Substitutions in an antibody Fv against a Gemmatimonadota RNA-binding protein

The target is an RNA-binding protein from Gemmatimonadota, possibly a single domain of it: MPNGPDSPERLADLLTQFLKRSGIDARVKQAAVLEQWGALVGPQIAAVTRPLSITEDGTLFVAVRSHTWMSELTMMERELLASINRITGDKPIHRLRWTLMR

The starting Fv, numbered sequentially along each chain: VH: EVQLVESGGALVQPGRSLRLSCAASGFTSDDDAMHWVRQAPGKGLEWVSGIIFNSTPNGYADSVKGRFTISRDNAKNSLYLQVNSLRAEDTALYYCVKKVPRPDDSSHDDPVHMYWGQGTLVTVSS VL: DIVMTQFPLSLPVTPGEPASISCRSSQSLVLSDGVAYLDWYLQKPGQSPQLLIYLASNRASGVPDRFSGSGSGTDFTLKISRVEAEDVGVYYCMQTYRGRTFGQGTRLEIK

Structure prediction before any mutation:
């Protein structure tokens, strides 16, 4: 710690900043992927998909309207990840996991 | 009547570029995927690239990534493949493929429809 | 990098008898939905390829019911219950799990 004597207020500030940078900022960036889905994948792909959630280990779950649409999307998973990661900063999405829409 | 007609294949020297085209007709929906698949003479099939709707991002085989660009113009019902920095191993008959995925996985099952053109030949010789 | 391997590479058959072609992938083709992402294609002599089976077991439009696909995980089979003369050609499997990779092909011939 580069600060002076260990006061409770200084420790609380450092803990708050640490939690914010390591956890809350990652969740904000993850939520932006879900909110900006159409801009990241384009309106037509967005019409046949729905992003569901992102795990802490960087797995994005995406619902798809049909198995046959799912098989088309798997051909470009690498490129989809690259597009999605334009906004994720230091904590990228590493993989997609596909599921069927209800 | 559904048709896919490829064009633009030619005999070219290594390092040159071509633009392959595929004209689609007789289709009632643009909600589909289109692909390029190639077949070297006397060899098997190799997927090259695919595009869903007219969206980015697009799919590419590792062997062509960075050199080939897929695009389509739905107003002209056309698919394109810009093939740059051609190499001898790119010599092949290039097929245009259209796949109409099912809209939903409901209990009302329509079969998947897939259409192939006749191919356009690209020959790259030193 | 998913490798697709077909067996046999050449398959002579007598008309009216069954035929079986195997396809093996280097890793599982089953996604979280429990469905295997494998297609089968036929290329008849002098023609463009045509889709026979998608998602391991579903027949494409216009494909006769004598063609069936089965398998899961890494091992898949295409069966023809009674081979007809029009069935000659080269059969390819292709994975659609990650990218797209064809097998090397199986040439079916009438003996």
């Amino acid at each position: 710690m580069p600060n002076g004597p260990d006061s409770p207020e200084r420790l609380a500030d450092l803990l708050t900043q640490f939690l914010k940078r390591s956890g809350i900022d990652a969740r904000v960036k993850q939520a932006a992927v879900l909110e900006q889905w159409g801009a990241l994948v384009g309106p037509q792909i967005a019409a046949v998909t729905r992003p569901l959630s992102i795990t802490e280990d960087g797995t994005l779950f995406v619902a798809v309207r049909s198995h046959t649409w799912m098989s088309e999307l798997t051909m470009m998973e690498r490129e989809l990840l690259a597009s999605i990661n334009r906004i994720t900063g230091d904590k990228p999405i590493h993989r997609l996991r596909w599921t069927l829409m209800r | 009547e559904v048709q896919l007609v490829e064009s633009g294949g030619a005999l070219v020297q290594p390092g040159r570029s071509l633009r392959l085209s595929c004209a689609a007709s007789g289709f009632t929906s643009d909600d589909d995927a289109m692909h390029w698949v190639r077949q070297a003479p006397g060899k098997g099939l190799e997927w090259v690239s695919g595009i869903i709707f007219n969206s980015t991002p697009n799919g590419y085989a590792d062997s062509v990534k960075g050199r080939f660009t897929i695009s389509r113009d739905n107003a002209k019902n056309s698919l394109y493949l810009q093939v740059n920095s051609l190499r001898a191993e790119d010599t092949a008959l290039y097929y245009c493929v259209k796949k109409v995925p099912r809209p939903d996985d409901s209990s009302h099952d329509d079969p998947v429809h897939m259409y192939w053109g006749q191919g356009t030949l690209v020959t790259v010789s030193s | 990098d998913i490798v697709m391997t077909q067996f046999p590479l050449s398959l002579p058959v007598t008309p009216g008898e069954p035929a079986s072609i195997s396809c093996r992938s280097s890793q599982s083709l089953v996604l979280s939905d429990g469905v295997a992402y494998l297609d089968w294609y036929l290329q008849k002599p002098g023609q463009s390829p045509q889709l026979l089976i998608y998602l391991a077991s579903n027949r494409a439009s216009g494909v006769p019911d004598r063609f069936s696909g089965s398998g899961s995980g890494t091992d898949f089979t295409l069966k023809i219950s009674r081979v007809e003369a029009e069935d000659v050609g080269v059969y390819y499997c292709m994975q659609t799990y990650r990218g797209r990779t064809f097998g090397q092909g199986t040439r079916l011939e009438i003996k």

Every structure and binding outcome here comes from prediction, and none from measurement.

1. We begin with VH D105Y/VL R100L, using the starting design as the template. VH D105 rests against target S66, while VL R100 forms a salt bridge with target E72, hydrogen-bonds to the S71 backbone and lies against M75. The mutant ranks far lower and cannot be placed reliably on the target. Leucine cannot supply arginine's charge or hydrogen bonds, a plausible cost, though the tyrosine may contribute too.

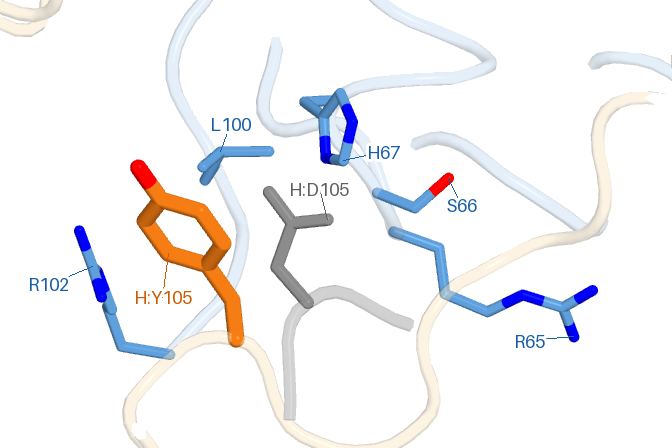
VH D105Y near target R65, S66, H67, L100 and R102, with the old side chain gray, the new one orange and target residues blue. The close-ups each come from a single predicted structure, whose polar contacts are dashed; the text counts only contacts that most of the models share.

2. Next comes VH G59D/VL R100H. VH G59 only grazes target M75, and VL R100 is again the partner of target E72. This pair is predicted to destabilize the complex, and its binding position is uncertain. Histidine is shorter than arginine and mostly neutral, so it probably pairs poorly with E72, while aspartate would bring a charge close to a greasy methionine.

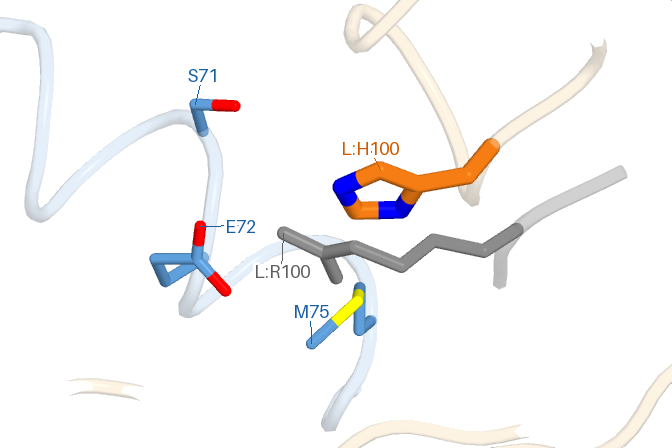
VL R100H with target S71, E72 and M75.

3. VH G50R/N54A changes a glycine with no lasting target contact and an asparagine that brushes target Q44. The ranking falls sharply, with no dependable model of the complex. The old contacts explain little, but a glycine site may simply lack room for arginine.

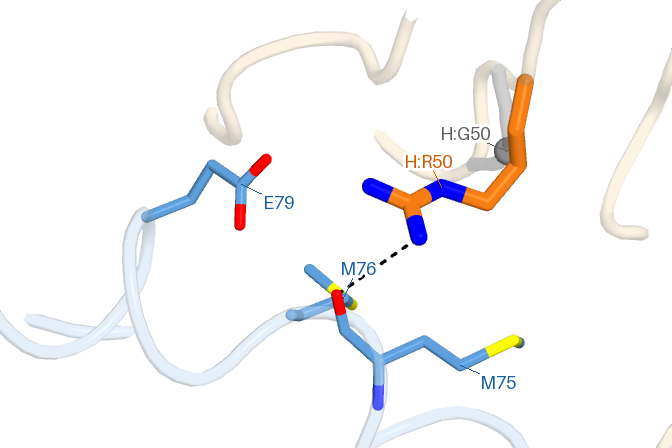
VH G50R with target M75, M76 and E79.

4. In VH I52H/D104Y, the original isoleucine sits against target W69, E72 and M76, and the aspartate makes no consistent contact. The mutant is predicted to destabilize the complex greatly, and its placement is unreliable. A polar imidazole is probably a poor match for tryptophan and methionine, although we cannot separate its effect from the tyrosine's.

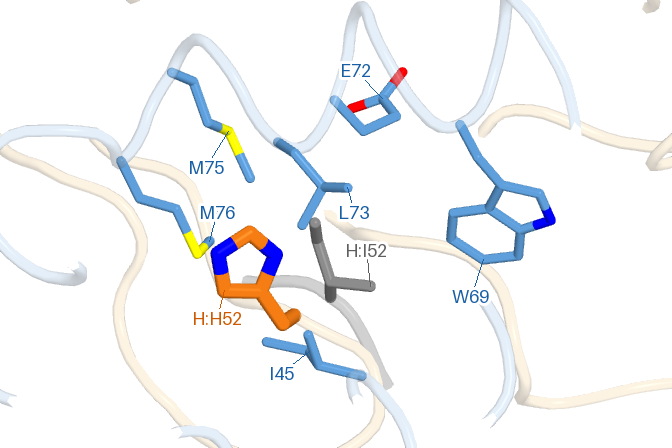
VH I52H, laid onto the template's pose, with target I45, W69, E72, L73, M75 and M76.

5. Now take VH N58A/VL S32I. VH N58 skims target M76, and VL S32 hydrogen-bonds to the backbone of target W98. The mutant ranks higher and becomes the template, carrying both substitutions forward. VH A58 lightly touches target M76 and E79, and VL I32 gives up the hydrogen bond for glancing contact with target F61, W98 and T99. Less polar residues may suit these surroundings, but such faint contacts do not really explain the gain.

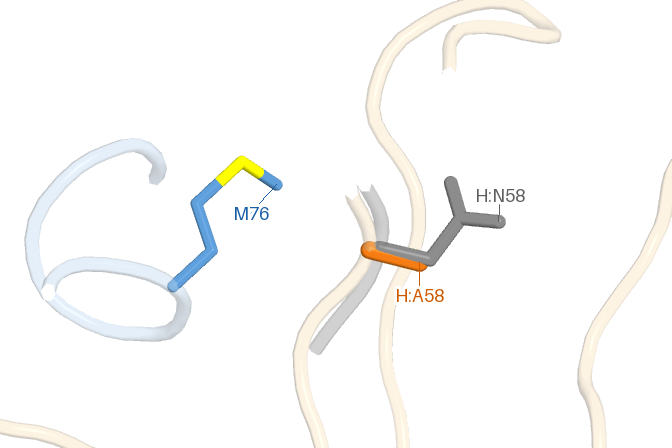
VH N58A beside target M76.

6. We move to VH H35R/P57Y. VH H35 hydrogen-bonds to target E72 and lies against M75, while VH P57 contacts target E79 and L80. The prediction is a strongly destabilized complex. Yet VH R35 forms a salt bridge with E72, and VH Y57 spreads over target V41, I45, M76, E79, L80 and S83, hydrogen-bonding to S83 and the L40 backbone. The M75 contact disappears, however, and VH I52 shifts away from target E72, L73 and M75. Arginine may crowd a site where VH K99 and VL R100 already supply positive charge, though the tyrosine's hydroxyl could also carry a cost.

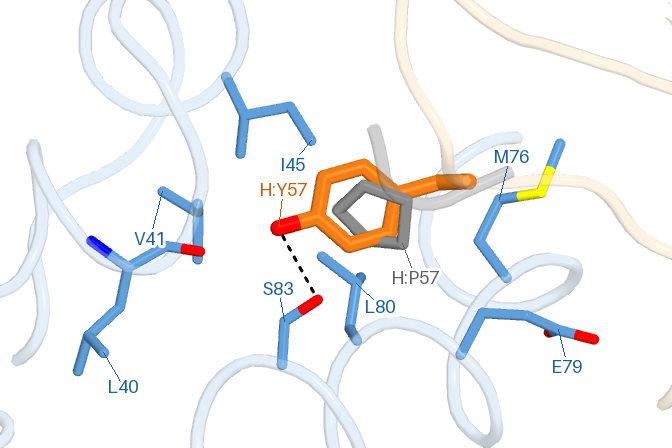
VH P57Y with target L40, V41, I45, M76, E79, L80 and S83.

7. VH H35I/P101W replaces the same histidine, the partner of target E72 and M75, along with a proline that lies against target T68 and W69. This mutant ranks far below the template. VH W101 keeps the proline's contacts and reaches E72, but VH I35 has no stable hold on the target. Losing the histidine's hydrogen bond is a likely cost, and the bulky tryptophan may add strain.

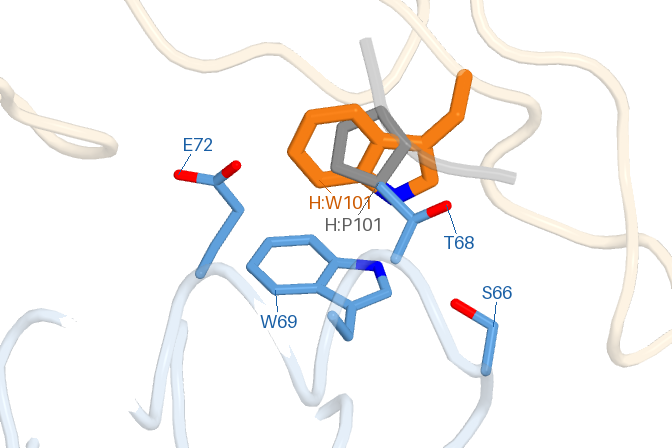
VH P101W with target S66, T68, W69 and E72.

8. In VH P57F/VL Y37F, we start from a proline touching target E79 and L80 and a tyrosine touching target M70 and S71. The pair is predicted to stabilize the complex substantially, and both substitutions enter the template. VH F57 covers target V41, I45, M76, E79, L80 and S83, while VL F37 adds target H67 and T74 to the tyrosine's contacts. The VH N54 backbone also gains a hydrogen bond to target Q44. Burying a largely hydrophobic patch between helices under the VH ring is an attractive explanation, but the credit belongs to the pair.

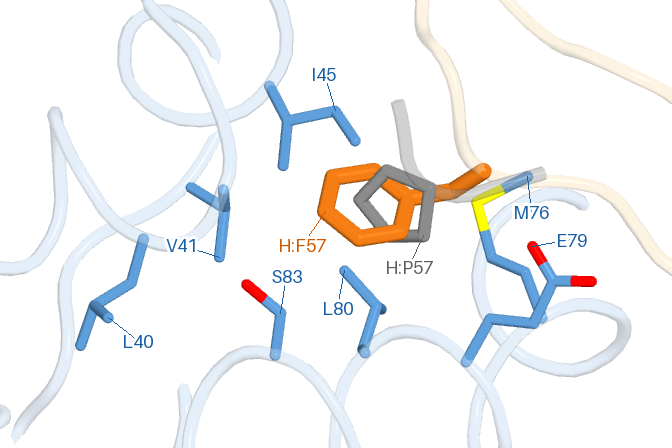
VH P57F with target L40, V41, I45, M76, E79, L80 and S83.

9. VH P101A/H108D alters the proline against target T68 and W69 and a histidine with no persistent contact. It ranks lower than the new template. VH A101 retains only T68, VH D108 just brushes target H67, and the VH R102 backbone loses its hydrogen bonds to target S66 and T68. Proline probably both covers W69 and holds CDR-H3 in shape.

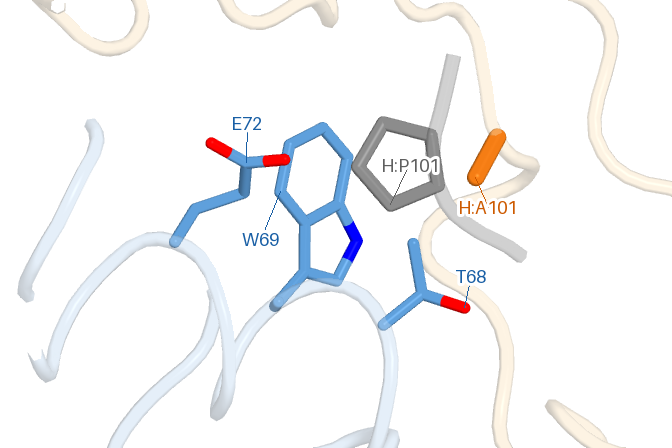
VH P101A with target T68, W69 and E72.

10. Next is VH F57P/VL D33E. VH F57 covers the patch around target V41, I45 and L80, and VL D33 hydrogen-bonds to target H67. A large destabilization is predicted. The restored proline reaches only target E79 and L80, and VL E33 exchanges the hydrogen bond for contact with target L100. This supports a role for filling the hydrophobic patch, with the caveat that the H67 bond is lost at the same time.

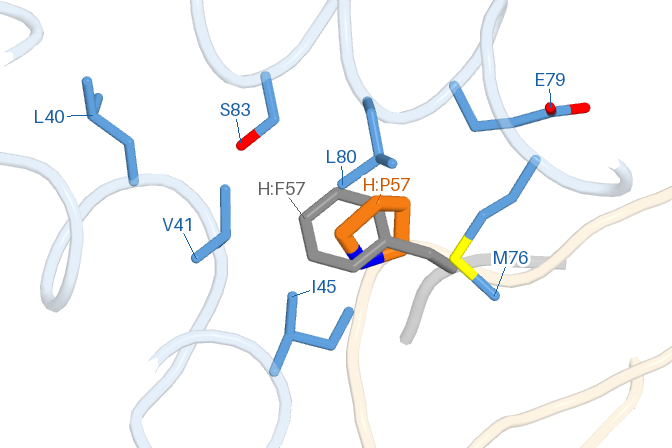
VH F57P with target L40, V41, I45, M76, E79, L80 and S83.

11. VL D33N/R100K changes the residue that bonds to target H67 and the one that bonds to target E72 and the S71 backbone. The ranking is essentially unchanged, and we keep the template. VL N33 and K100 reproduce those interactions. Apparently VL 33 can work without a charge, while at VL 100 either long, positive side chain will serve.

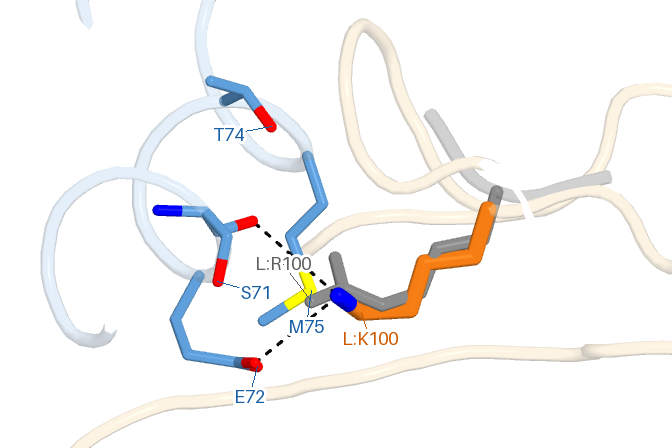
VL R100K with target S71, E72, T74 and M75.

12. Consider VH I52M/F57I. In this template VH I52 contacts target I45, W69, L73 and M76, next to the patch under VH F57. The mutant ranks about level with the template, which stays. Methionine keeps the isoleucine's contacts, while VH I57 holds only target V41, E79 and L80, and VH F53 loses target I45, V48 and W69. New salt bridges, from VH D62 to target R78 and from VH K65 to target E79, may offset the reduced packing.

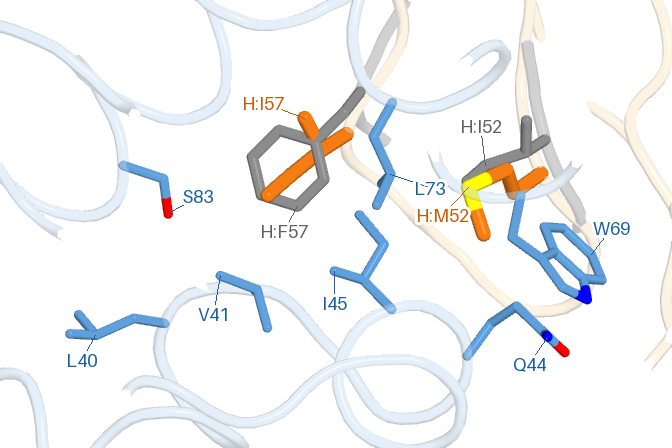
VH F57I and I52M with target L40, V41, Q44, I45, W69, L73 and S83.

13. VH T56N/F57N replaces a threonine that grazes target E79 and the phenylalanine on the hydrophobic patch. The complex is predicted to be destabilized. VH N56 makes no regular contact, VH N57 touches only target M76, and the VH A58 backbone loses a hydrogen bond to E79. A small polar amide probably leaves too much of the patch uncovered.

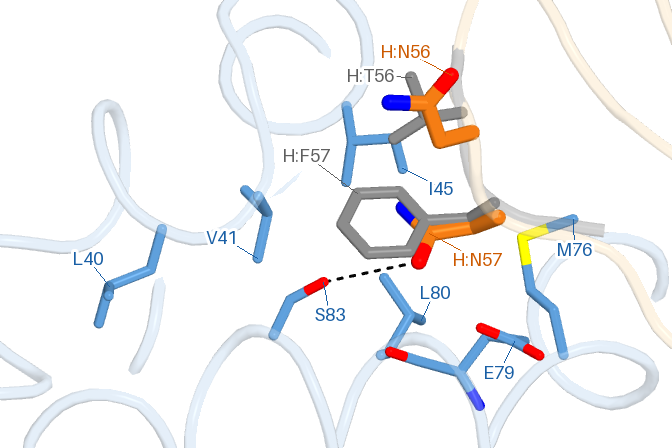
VH F57N and T56N with target L40, V41, I45, M76, E79, L80 and S83.

14. With VH D31Y/F57I, we change an aspartate that skims target Q44 and W69, along with the same phenylalanine. Predicted stability stays about the same, so neither substitution is kept. VH Y31 lies against target V48 and W69 and hydrogen-bonds to R65, while VH I57 contacts target V41, I45, E79 and L80. The salt bridges from VH D62 and K65 appear again. Isoleucine thus seems workable here, although both mutants containing it have other gains that could compensate.

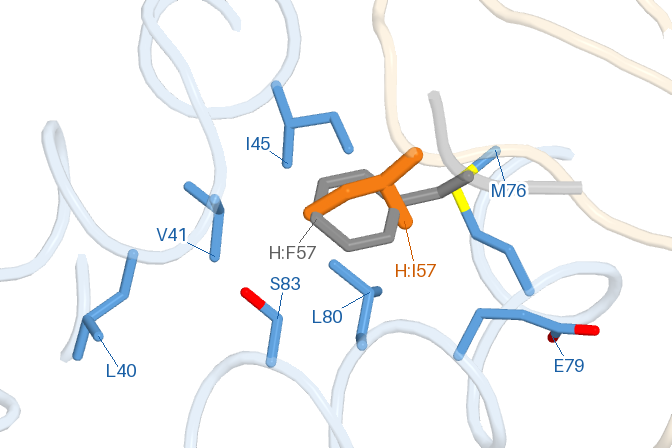
VH F57I with target L40, V41, I45, M76, E79, L80 and S83.

15. VH S55I/G59V enlarges a serine that brushes target Q44 and I45 and a glycine that brushes target M75 and M76. The mutant ranks lower. VH I55 now rests on I45 and VH V59 on both methionines, but VH I52 loses I45, VH F53 loses target V48, and VH A58 loses its backbone bond to target E79. The added bulk seems to displace useful neighbours in CDR-H2.

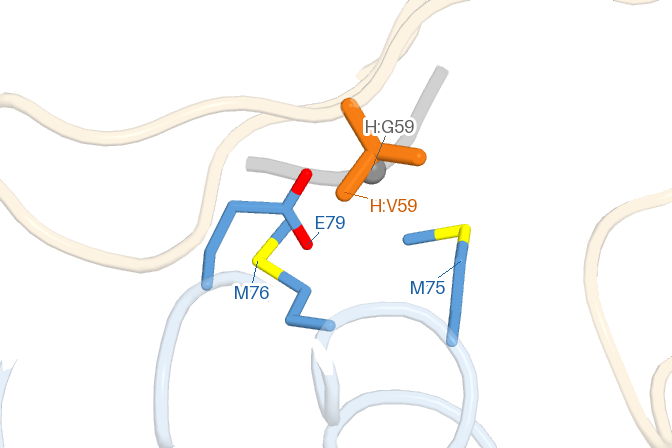
VH G59V with target M75, M76 and E79.

16. In VH D31G/D32E, both original aspartates lightly touch target W69, and VH D31 also grazes target Q44. The pair is predicted to destabilize the complex severely. VH G31 still skims W69 and VH E32 has no sustained contact, while VH I52 and F53 both lose target I45. The direct changes are too small to explain this, so the aspartates may help shape CDR-H1 and the loop beside it.

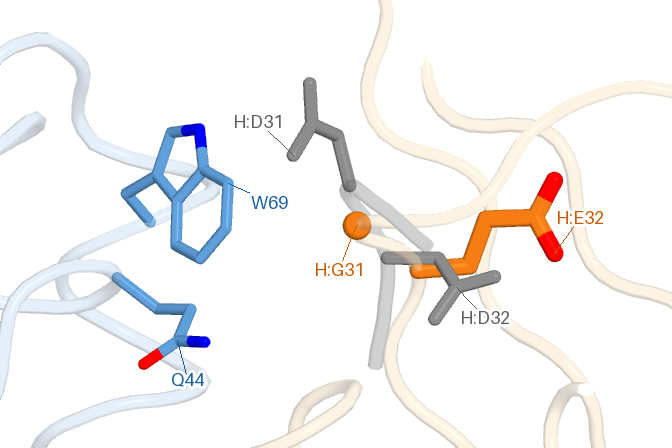
VH D32E and D31G with target Q44 and W69.

17. VH F57L/R102Y replaces the ring on the hydrophobic patch and an arginine whose backbone bonds to target S66 and T68. It ranks below the template. VH L57 reaches only target E79 and L80, and VH Y102 loses the backbone bonds, merely brushing target S66, T68 and W69. Either loss could matter. Unlike isoleucine, leucine misses target V41, which suggests that shape counts as well as hydrophobicity.

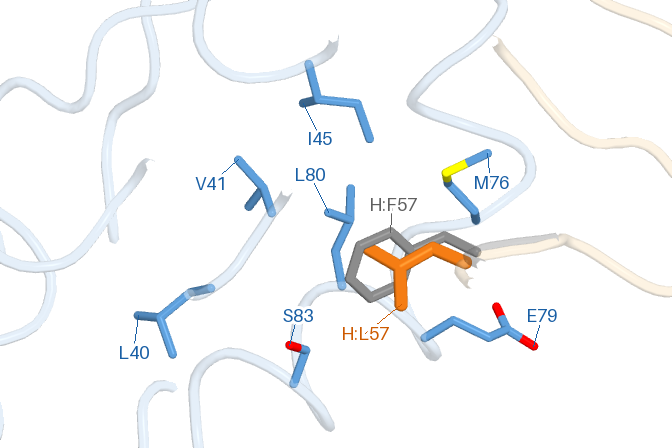
VH F57L with target L40, V41, I45, M76, E79, L80 and S83.

18. VH D31F/D32V returns to the aspartates at the edge of target W69. The mutant ranks much lower. VH F31 hardly touches W69, and although VH V32 settles against target T68, W69 and E72, VH F53 loses target I45 and V48, and VH I52 loses I45. Since tyrosine is tolerated at VH 31 in mutant 14, VH D32 may be the more sensitive residue, though it is never changed alone.

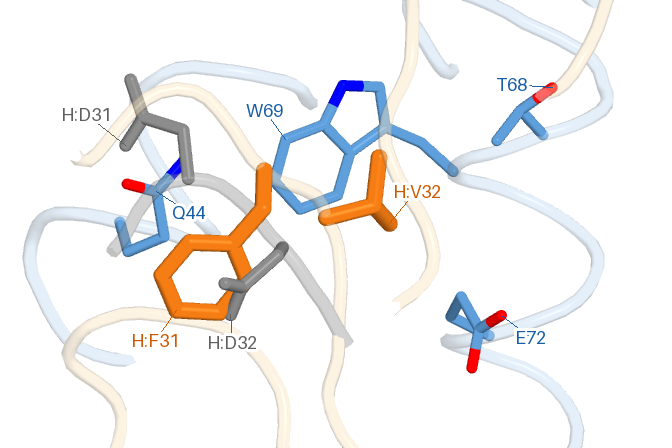
VH D32V and D31F with target Q44, T68, W69 and E72.

The best design overall is mutant 8, which carries VH P57F/N58A and VL S32I/Y37F. It ranks far higher than the start, and its interface is predicted with confidence.

Its sequence is: VH: EVQLVESGGALVQPGRSLRLSCAASGFTSDDDAMHWVRQAPGKGLEWVSGIIFNSTFAGYADSVKGRFTISRDNAKNSLYLQVNSLRAEDTALYYCVKKVPRPDDSSHDDPVHMYWGQGTLVTVSS VL: DIVMTQFPLSLPVTPGEPASISCRSSQSLVLIDGVAFLDWYLQKPGQSPQLLIYLASNRASGVPDRFSGSGSGTDFTLKISRVEAEDVGVYYCMQTYRGRTFGQGTRLEIK

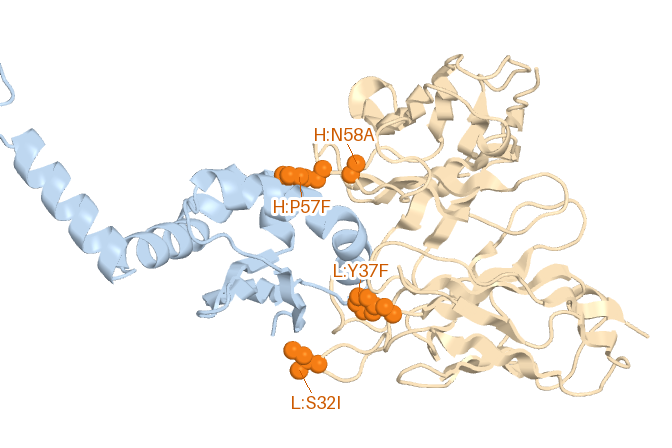
The whole final complex, with the target pale blue, the binder pale orange and side chains that differ from the start as orange spheres.

So what does this target want from a binder? The predictions favor a polar anchor around target S71 and E72, with histidine at VH 35, lysine at VH 99, and arginine or lysine at VL 100. Beside it they favor hydrophobic cover: isoleucine or methionine at VH 52 and phenylalanine at VH 53 around target I45 and W69, and phenylalanine, or perhaps isoleucine, at VH 57 over target V41 and L80. Toward target S66 through M70, the favored arrangement keeps VH P101, the backbone bonds of VH R102, VL F37, and aspartate or asparagine at VL 33 for target H67.

The predictions argue against removing the positive charge at VL 100, replacing VH H35 or D32, putting proline or a small polar residue at VH 57, and enlarging the glycines at VH 50 and 59. Because the substitutions come in pairs, each of these assignments is an inference. Across the series, new contacts tend to accompany higher predicted stability only when the E72 anchor and the neighbouring loops stay in place.